Scientist: The target is a DUF4333 domain-containing protein from Kibdelosporangium aridum.

Target sequence: MRWVLPLLLLMAACSNSTDGVPTPAPETEEKVLDGRNVEDGVKRILNERYSDNAESVTCPDDQPVKVGHTFTCDVTVSGEQRKVTITVRSEENAEYEVSQPQ

Starting nanobody: QVQLQESGGGLVQPGGSLRLSCAASGSLSGLVEMGWYRQTPGNQRELVATIAIGGSTNYADSLKGRFTISRENAENTVYLQMNSLKPEDTAIYYCKYKLRVNSTASVSYWGQGTQVTVSS

Modelled complex:
């Protein structure tokens, strides 16, 4: 009795990527800042850190929680319209920094 | 963990009507808002309509009176009724569900999009 079992070793070689850049998968889930909460937080930060009298703050809603993302809020400080820049610093805790009013 | 299934898109003649539906599956704990957005090639997604969990609605000014958003709580479904359709309404329509995850952040879930084409 001859046992000849051809072992077909199919090496699934990882094919080299073609010269094209892979298309990123569409994002169906996006972590965002609650704009109303950001307005409240900016107001607190302006009053506490910068000793400003922030009367109103208007921020865009649904800004992406991605480190380094920036956006602008409109503020009224001591009766003058100014702008602050918000910079996202942490994705996990949705932390951000607030600039001085300009 | 939330998946959205859009339906109701298609080809329609000017002046016609379509009703888009978006059904959600998965946990909707923290749901605060649902909405519809649309996108044409080379442009950002633009607001069409939103409905808050409490029932308040918001519409893009240019669409007010022609489009109506509504929801079905028992089915976790949001609808967009589109009337008096014009060629400029041609776009991919996306539904969005927004769920609060904590006091500072929410997660938005997007559907895959459904094509609406208005042409003679």
């Amino acid at each position: 009795m001859r046992w000849v079992l051809p072992l077909l070793l199919l090496m699934a070689a990882c094919s080299n990527s073609t010269d094209g850049v892979p298309t990123p998968a569409p994002e169906t889930e996006e972590k965002v800042l609650d704009g109303r909460n950001v307005e409240d937080g900016v107001k607190r930060i302006l009053n506490e850190r910068y000793s400003d009298n922030a009367e109103s703050v208007t921020c865009p809603d649904d800004q992406p929680v991605k480190v380094g993302h920036t956006f602008t809020c409109d503020v009224t400080v001591s009766g003058e319209q100014r702008k602050v820049t918000i910079t996202v610093r942490s994705e996990e805790n949705a932390e951000y920094e607030v600039s001085q009013p300009q | 963990q939330v998946q959205l299934q859009e339906s109701g898109g298609g080809l329609v003649q000017p002046g016609g009507s379509l009703r888009l539906s978006c059904a959600a599956s998965g946990s909707l704990s923290g749901l605060v808002e649902m909405g519809w957005y649309r996108q044409t090639p080379g442009n950002q997604r633009e607001l069409v309509a939103t409905i808050a969990i409490g029932g308040s609605t918001n519409y893009a000014d240019s669409l007010k009176g022609r489009f109506t958003i509504s929801r079905e709580n028992a089915e976790n479904t949001v609808y967009l009724q589109m009337n008096s359709l014009k060629p400029e309404d041609t776009a991919i329509y996306y539904c969005k569900y927004k769920l609060r995850v904590n006091s500072t952040a929410s997660v938005s879930y997007w559907g895959q999009g459904t094509q609406v084409t208005v042409s003679s």

Colleague: All structures and binding changes here come from a computational model that scores predicted interfaces, so nothing is measured.

Scientist: Numbering each chain sequentially, what does Tyr109Asp in the nanobody's CDR3 loop do?

Colleague: It is predicted to diminish binding. Tyr109 rests against the target's Glu29, and with aspartate the complex has no reliable pose. Swapping a broad ring for a short acid probably removes that contact and brings two negative charges together.

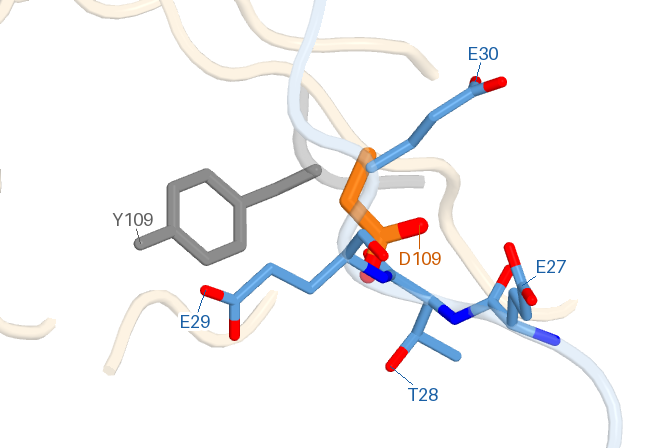
Tyr109Asp is overlaid on the earlier pose near target Glu27, Thr28, Glu29 and Glu30, with the old side chain gray, the new one orange and target residues blue. Throughout, dashed lines are the polar contacts of just the one model drawn; the text goes by what most predictions agree on, which may be fewer bonds.

Scientist: And the opposite charge, Tyr109Arg?

Colleague: That also comes out behind in the prediction. Arginine could in principle pair with target Glu29, but no dependable arrangement emerges. The ring's shape may matter more than charge, and tyrosine stays.

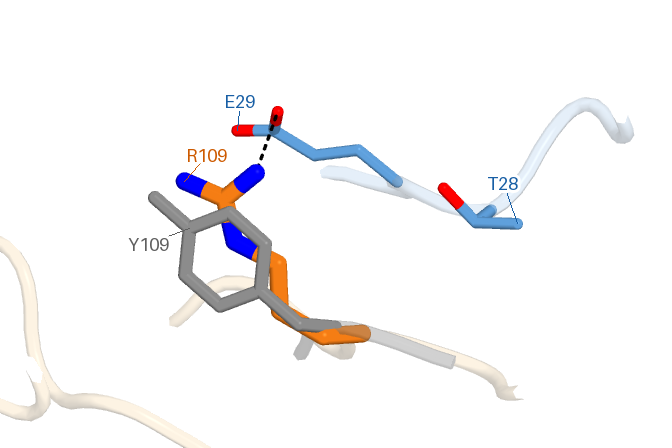
Tyr109Arg is shown with target Thr28 and Glu29.

Scientist: What about Lys96Leu, earlier in CDR3?

Colleague: This candidate is inferior by the score. Lys96 forms a salt bridge with Asp62 in a target loop. Leucine has no charge to offer, which may be why the pose becomes uncertain.

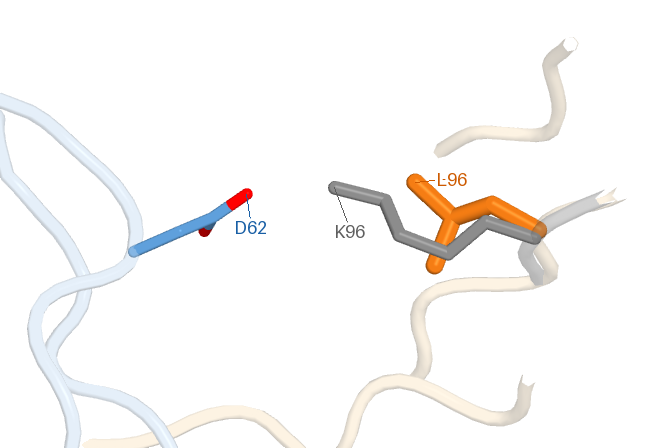
Lys96Leu is laid onto the earlier pose beside target Asp62.

Scientist: How does Arg100Ile fare?

Colleague: It is predicted to be deleterious. The nanobody's Arg100 pairs with Asp34, another acidic loop residue on the target. Isoleucine cannot make that salt bridge, and the model finds no convincing placement for the binder.

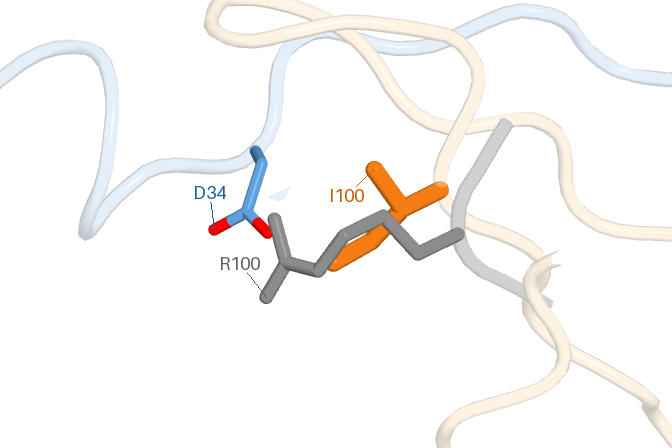
Arg100Ile appears with target Asp34.

Scientist: What happens with Val107Phe?

Colleague: The prediction is neutral. Either side chain lies against Glu29 and Lys31 on a target strand. There seems to be room for a ring, but it finds no new partner, so the baseline keeps valine.

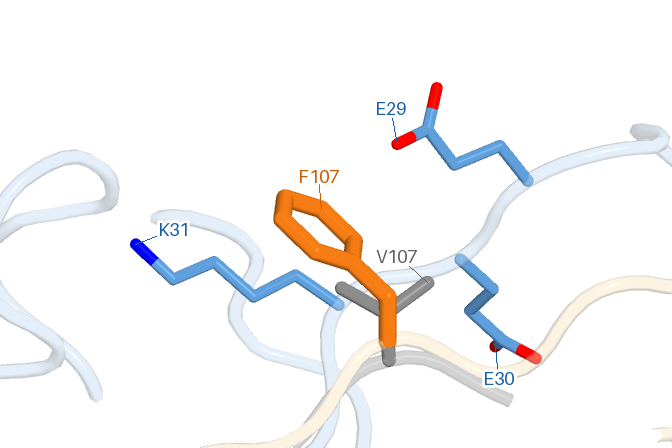
Val107Phe is drawn alongside target Glu29, Glu30 and Lys31.

Scientist: And Ala105Val?

Colleague: It is predicted to boost binding greatly, and it becomes the baseline. Like alanine, valine sits against target Lys31. Nearby, the binder's Thr104 gains a hydrogen bond to target Asn37, while its Val107 loses touch with Lys31.

Those changes alone hardly explain so large a gain. Valine may cover the lysine's hydrocarbon stem better. It also favors an extended backbone, which could help because this part of CDR3 pairs with the target strand through backbone hydrogen bonds.

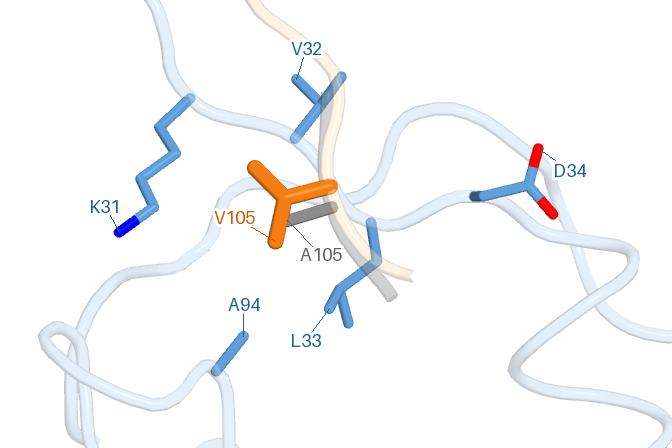
Ala105Val is shown among target Lys31, Val32, Leu33, Asp34 and Ala94.

Scientist: What does Ser106Gly do on that baseline?

Colleague: It comes out behind in the prediction. Ser106 makes a backbone hydrogen bond with target Val32, whereas glycine bonds to the backbone of target Asp34 in a different pose. Its flexibility may let the strand pairing slip, so serine is retained.

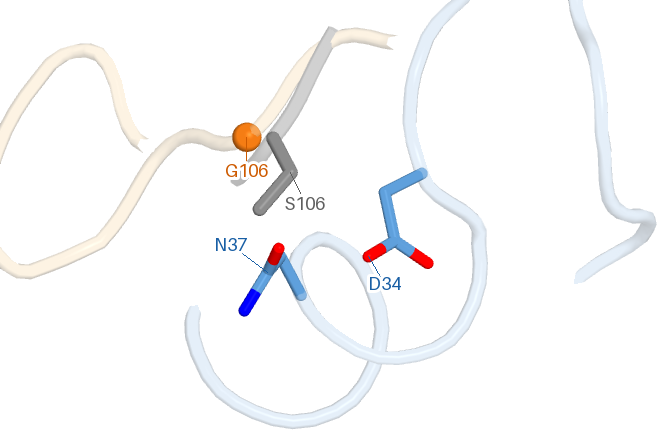
Ser106Gly is shown with target Asp34 and Asn37, with the old binder laid onto the new pose.

Scientist: How about Lys98Asn?

Colleague: That is far inferior by the score. The binder's Lys98 forms salt bridges with target Asp61 and Asp62 and also leans on Asp62. Asparagine is shorter and uncharged, and it leaves no trustworthy pose. This acidic patch appears to need a long, positive partner.

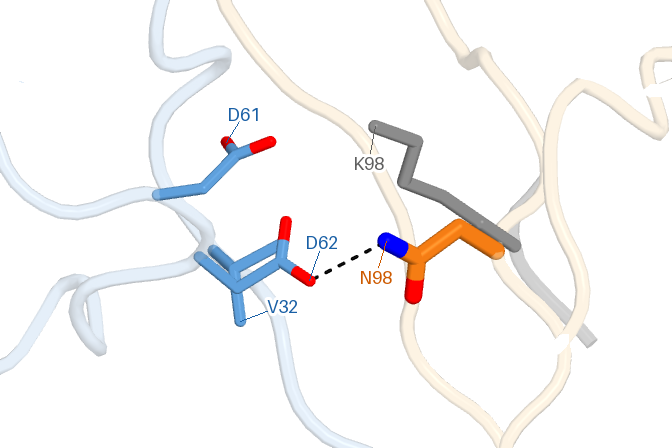
Lys98Asn is pictured with target Val32, Asp61 and Asp62.

Scientist: What is the result for Ser108Ile?

Colleague: It is predicted to be beneficial and joins Val105 in the baseline. Isoleucine keeps serine's backbone hydrogen bond with target Glu30 and adds side-chain contact with target Val32 and Asp62. It likely fills space that serine leaves open, with Val32 providing a hydrophobic partner.

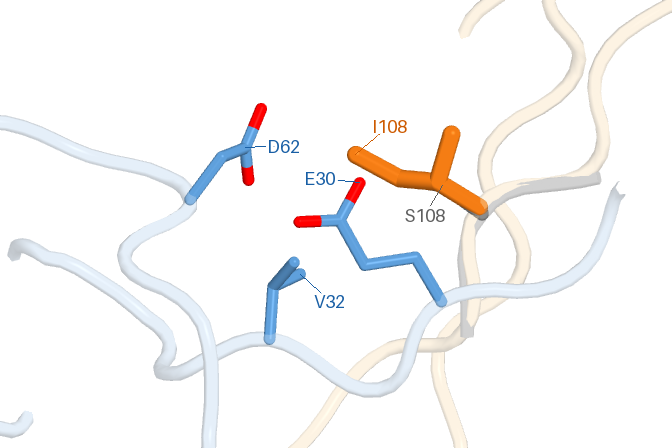
Ser108Ile is displayed with target Glu30, Val32 and Asp62.

Scientist: Returning to the tyrosine, what about Tyr109Glu?

Colleague: The candidate falls far behind in the prediction. Glutamate still lies against target Glu29, as tyrosine does, but now like charges sit close together. Repulsion, along with loss of the ring, is the likely cost.

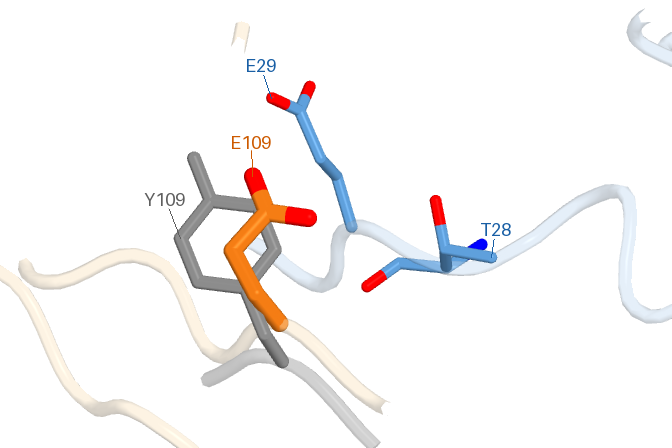
Tyr109Glu is drawn next to target Thr28 and Glu29.

Scientist: And Arg100Glu?

Colleague: Binding is predicted to diminish. The salt bridge with target Asp34 gives way to a negative charge near that same aspartate, presumably turning attraction into repulsion. Arginine stays.

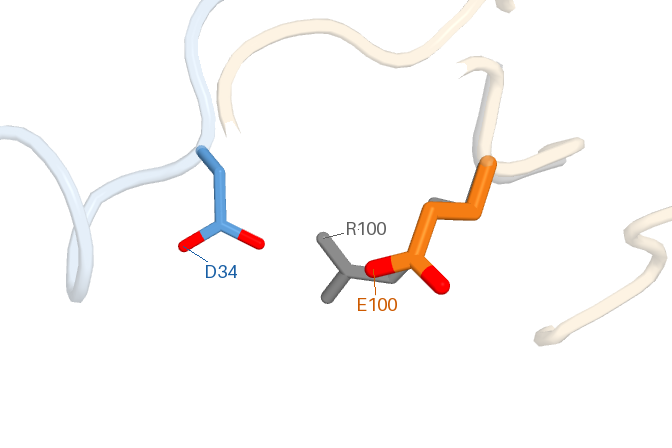
Arg100Glu is shown beside target Asp34.

Scientist: Where does Ser106Phe land?

Colleague: It is superior by the score and is carried forward. The backbone hydrogen bond with target Val32 remains, and the ring now settles against Val32 and Asp34. The binder's Lys98 gives up its salt bridge with target Asp61 and its close packing with Asp62, though it still pairs with Asp62's charge. The surface covered by the ring apparently outweighs those losses.

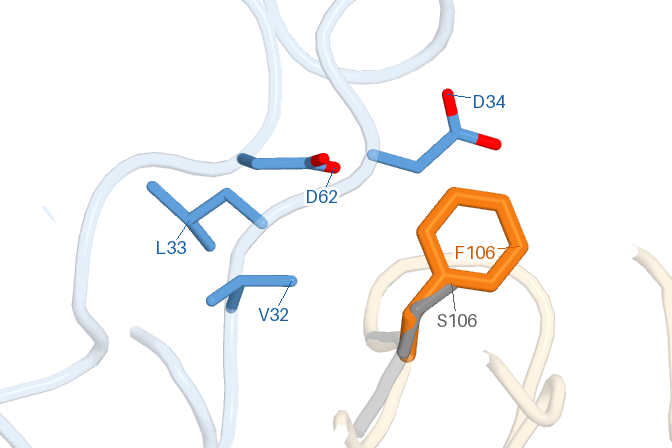
Ser106Phe appears with target Val32, Leu33, Asp34 and Asp62.

Scientist: What does Arg100Asn do?

Colleague: It is predicted to be strongly deleterious. Where arginine reaches target Asp34, asparagine makes no lasting contact with the target. Losing the salt bridge fits the decline with isoleucine, glutamate and asparagine alike. The contacts do not explain why asparagine costs more than glutamate, and the two are judged against different baselines.

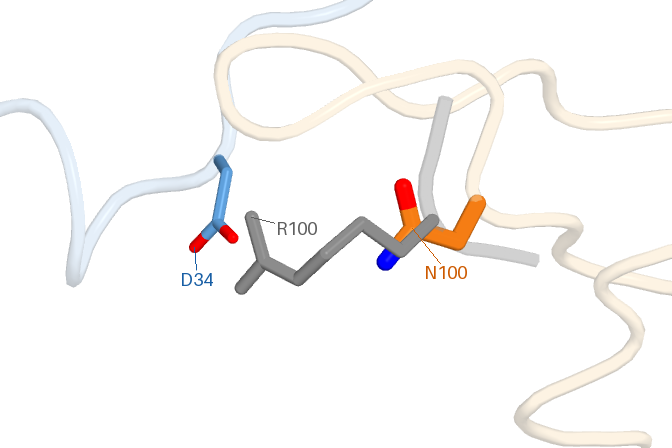
Arg100Asn is pictured with target Asp34.

Scientist: What about Tyr109Phe?

Colleague: It is about level by the score, so tyrosine remains. Both rings rest on target Glu29, suggesting that the hydroxyl adds little. Since the charged replacements all fall behind, an uncharged aromatic surface seems to be what counts.

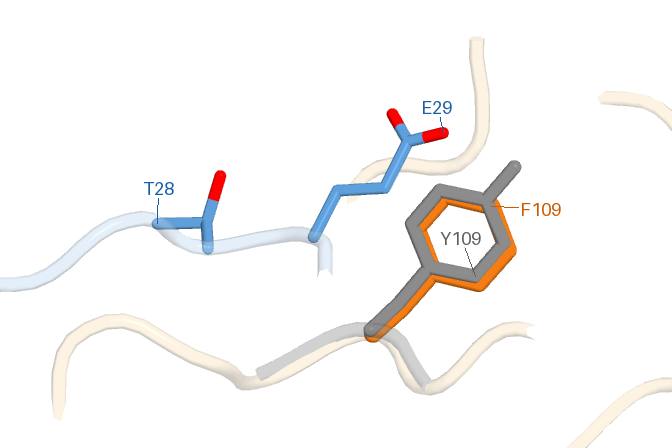
Tyr109Phe is displayed beside target Thr28 and Glu29.

Scientist: And the reversal, Ile108Ser?

Colleague: It is inferior by the score. The backbone bond with target Glu30 survives, but the side-chain contacts with target Val32 and Asp62 disappear. Isoleucine stays, as its packing appears useful even with the binder's Phe106 also touching Val32.

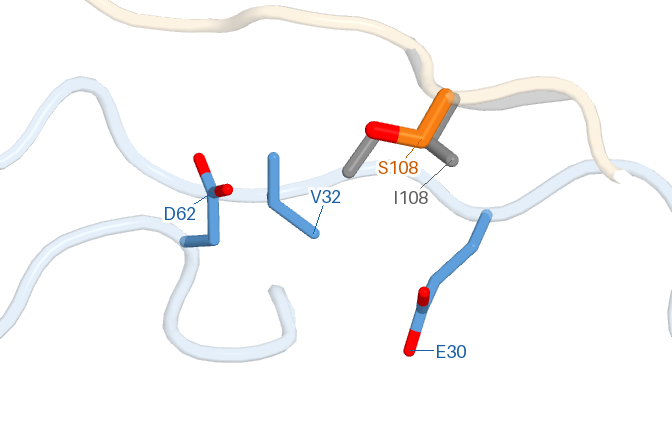
Ile108Ser is shown with target Glu30, Val32 and Asp62.

Scientist: How does Lys96Arg compare?

Colleague: It is predicted to be neutral. Arginine preserves the salt bridge with target Asp62, and the binder's Lys98 regains its pairing with target Asp61, without a clear net gain. Given the leucine result, positive charge seems to matter more than which residue supplies it. The baseline keeps lysine.

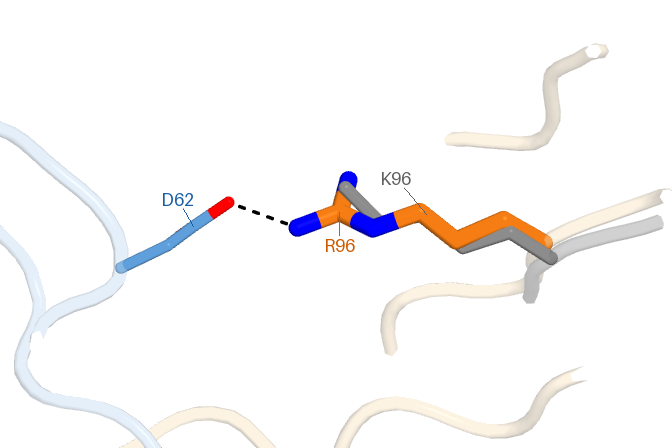
Lys96Arg is drawn with target Asp62.

Scientist: Which design is best overall?

Colleague: The one carrying Ala105Val/Ser106Phe/Ser108Ile. It comes out far ahead of the starting nanobody in the prediction, and its interface is modelled with confidence.

Final sequence: QVQLQESGGGLVQPGGSLRLSCAASGSLSGLVEMGWYRQTPGNQRELVATIAIGGSTNYADSLKGRFTISRENAENTVYLQMNSLKPEDTAIYYCKYKLRVNSTVFVIYWGQGTQVTVSS

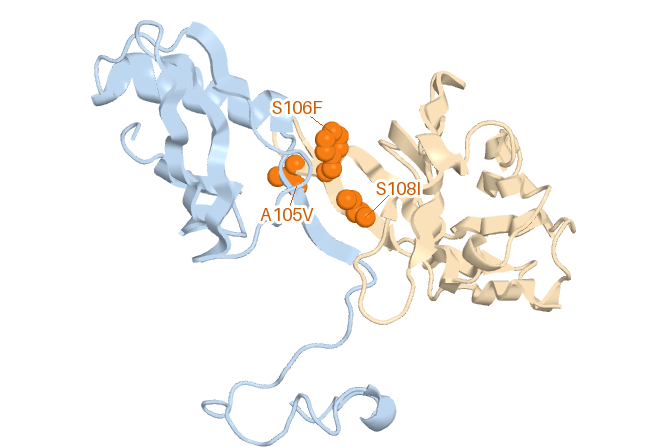
The whole final complex shows the target in pale blue, the binder in pale orange and the side chains that differ from the start as orange spheres.

Scientist: So what does this target want from a binder?

Colleague: The predictions favor an extended CDR3 running along the target strand. The binder's Thr104, Phe106, Ile108 and framework Trp110 make backbone hydrogen bonds with target Asp34, Val32, Glu30 and Thr28, respectively, while the binder's Ser103 bonds to Asn37 in a target helix.

Along that strand, they favor hydrophobic side chains: valine at 105 against target Lys31, phenylalanine at 106 over Val32 and Asp34, isoleucine at 108 against Val32 and Asp62, and tyrosine or phenylalanine at 109 on Glu29. Extra bulk at 107 brings no predicted gain.

The target's acidic loops call for long, positive side chains: lysine or arginine at 96 and lysine at 98 for Asp62, and arginine at 100 for Asp34. The predictions argue against removing those charges, placing an acid at 100, putting either charge at 109, using glycine at 106 or shrinking 108 back to serine.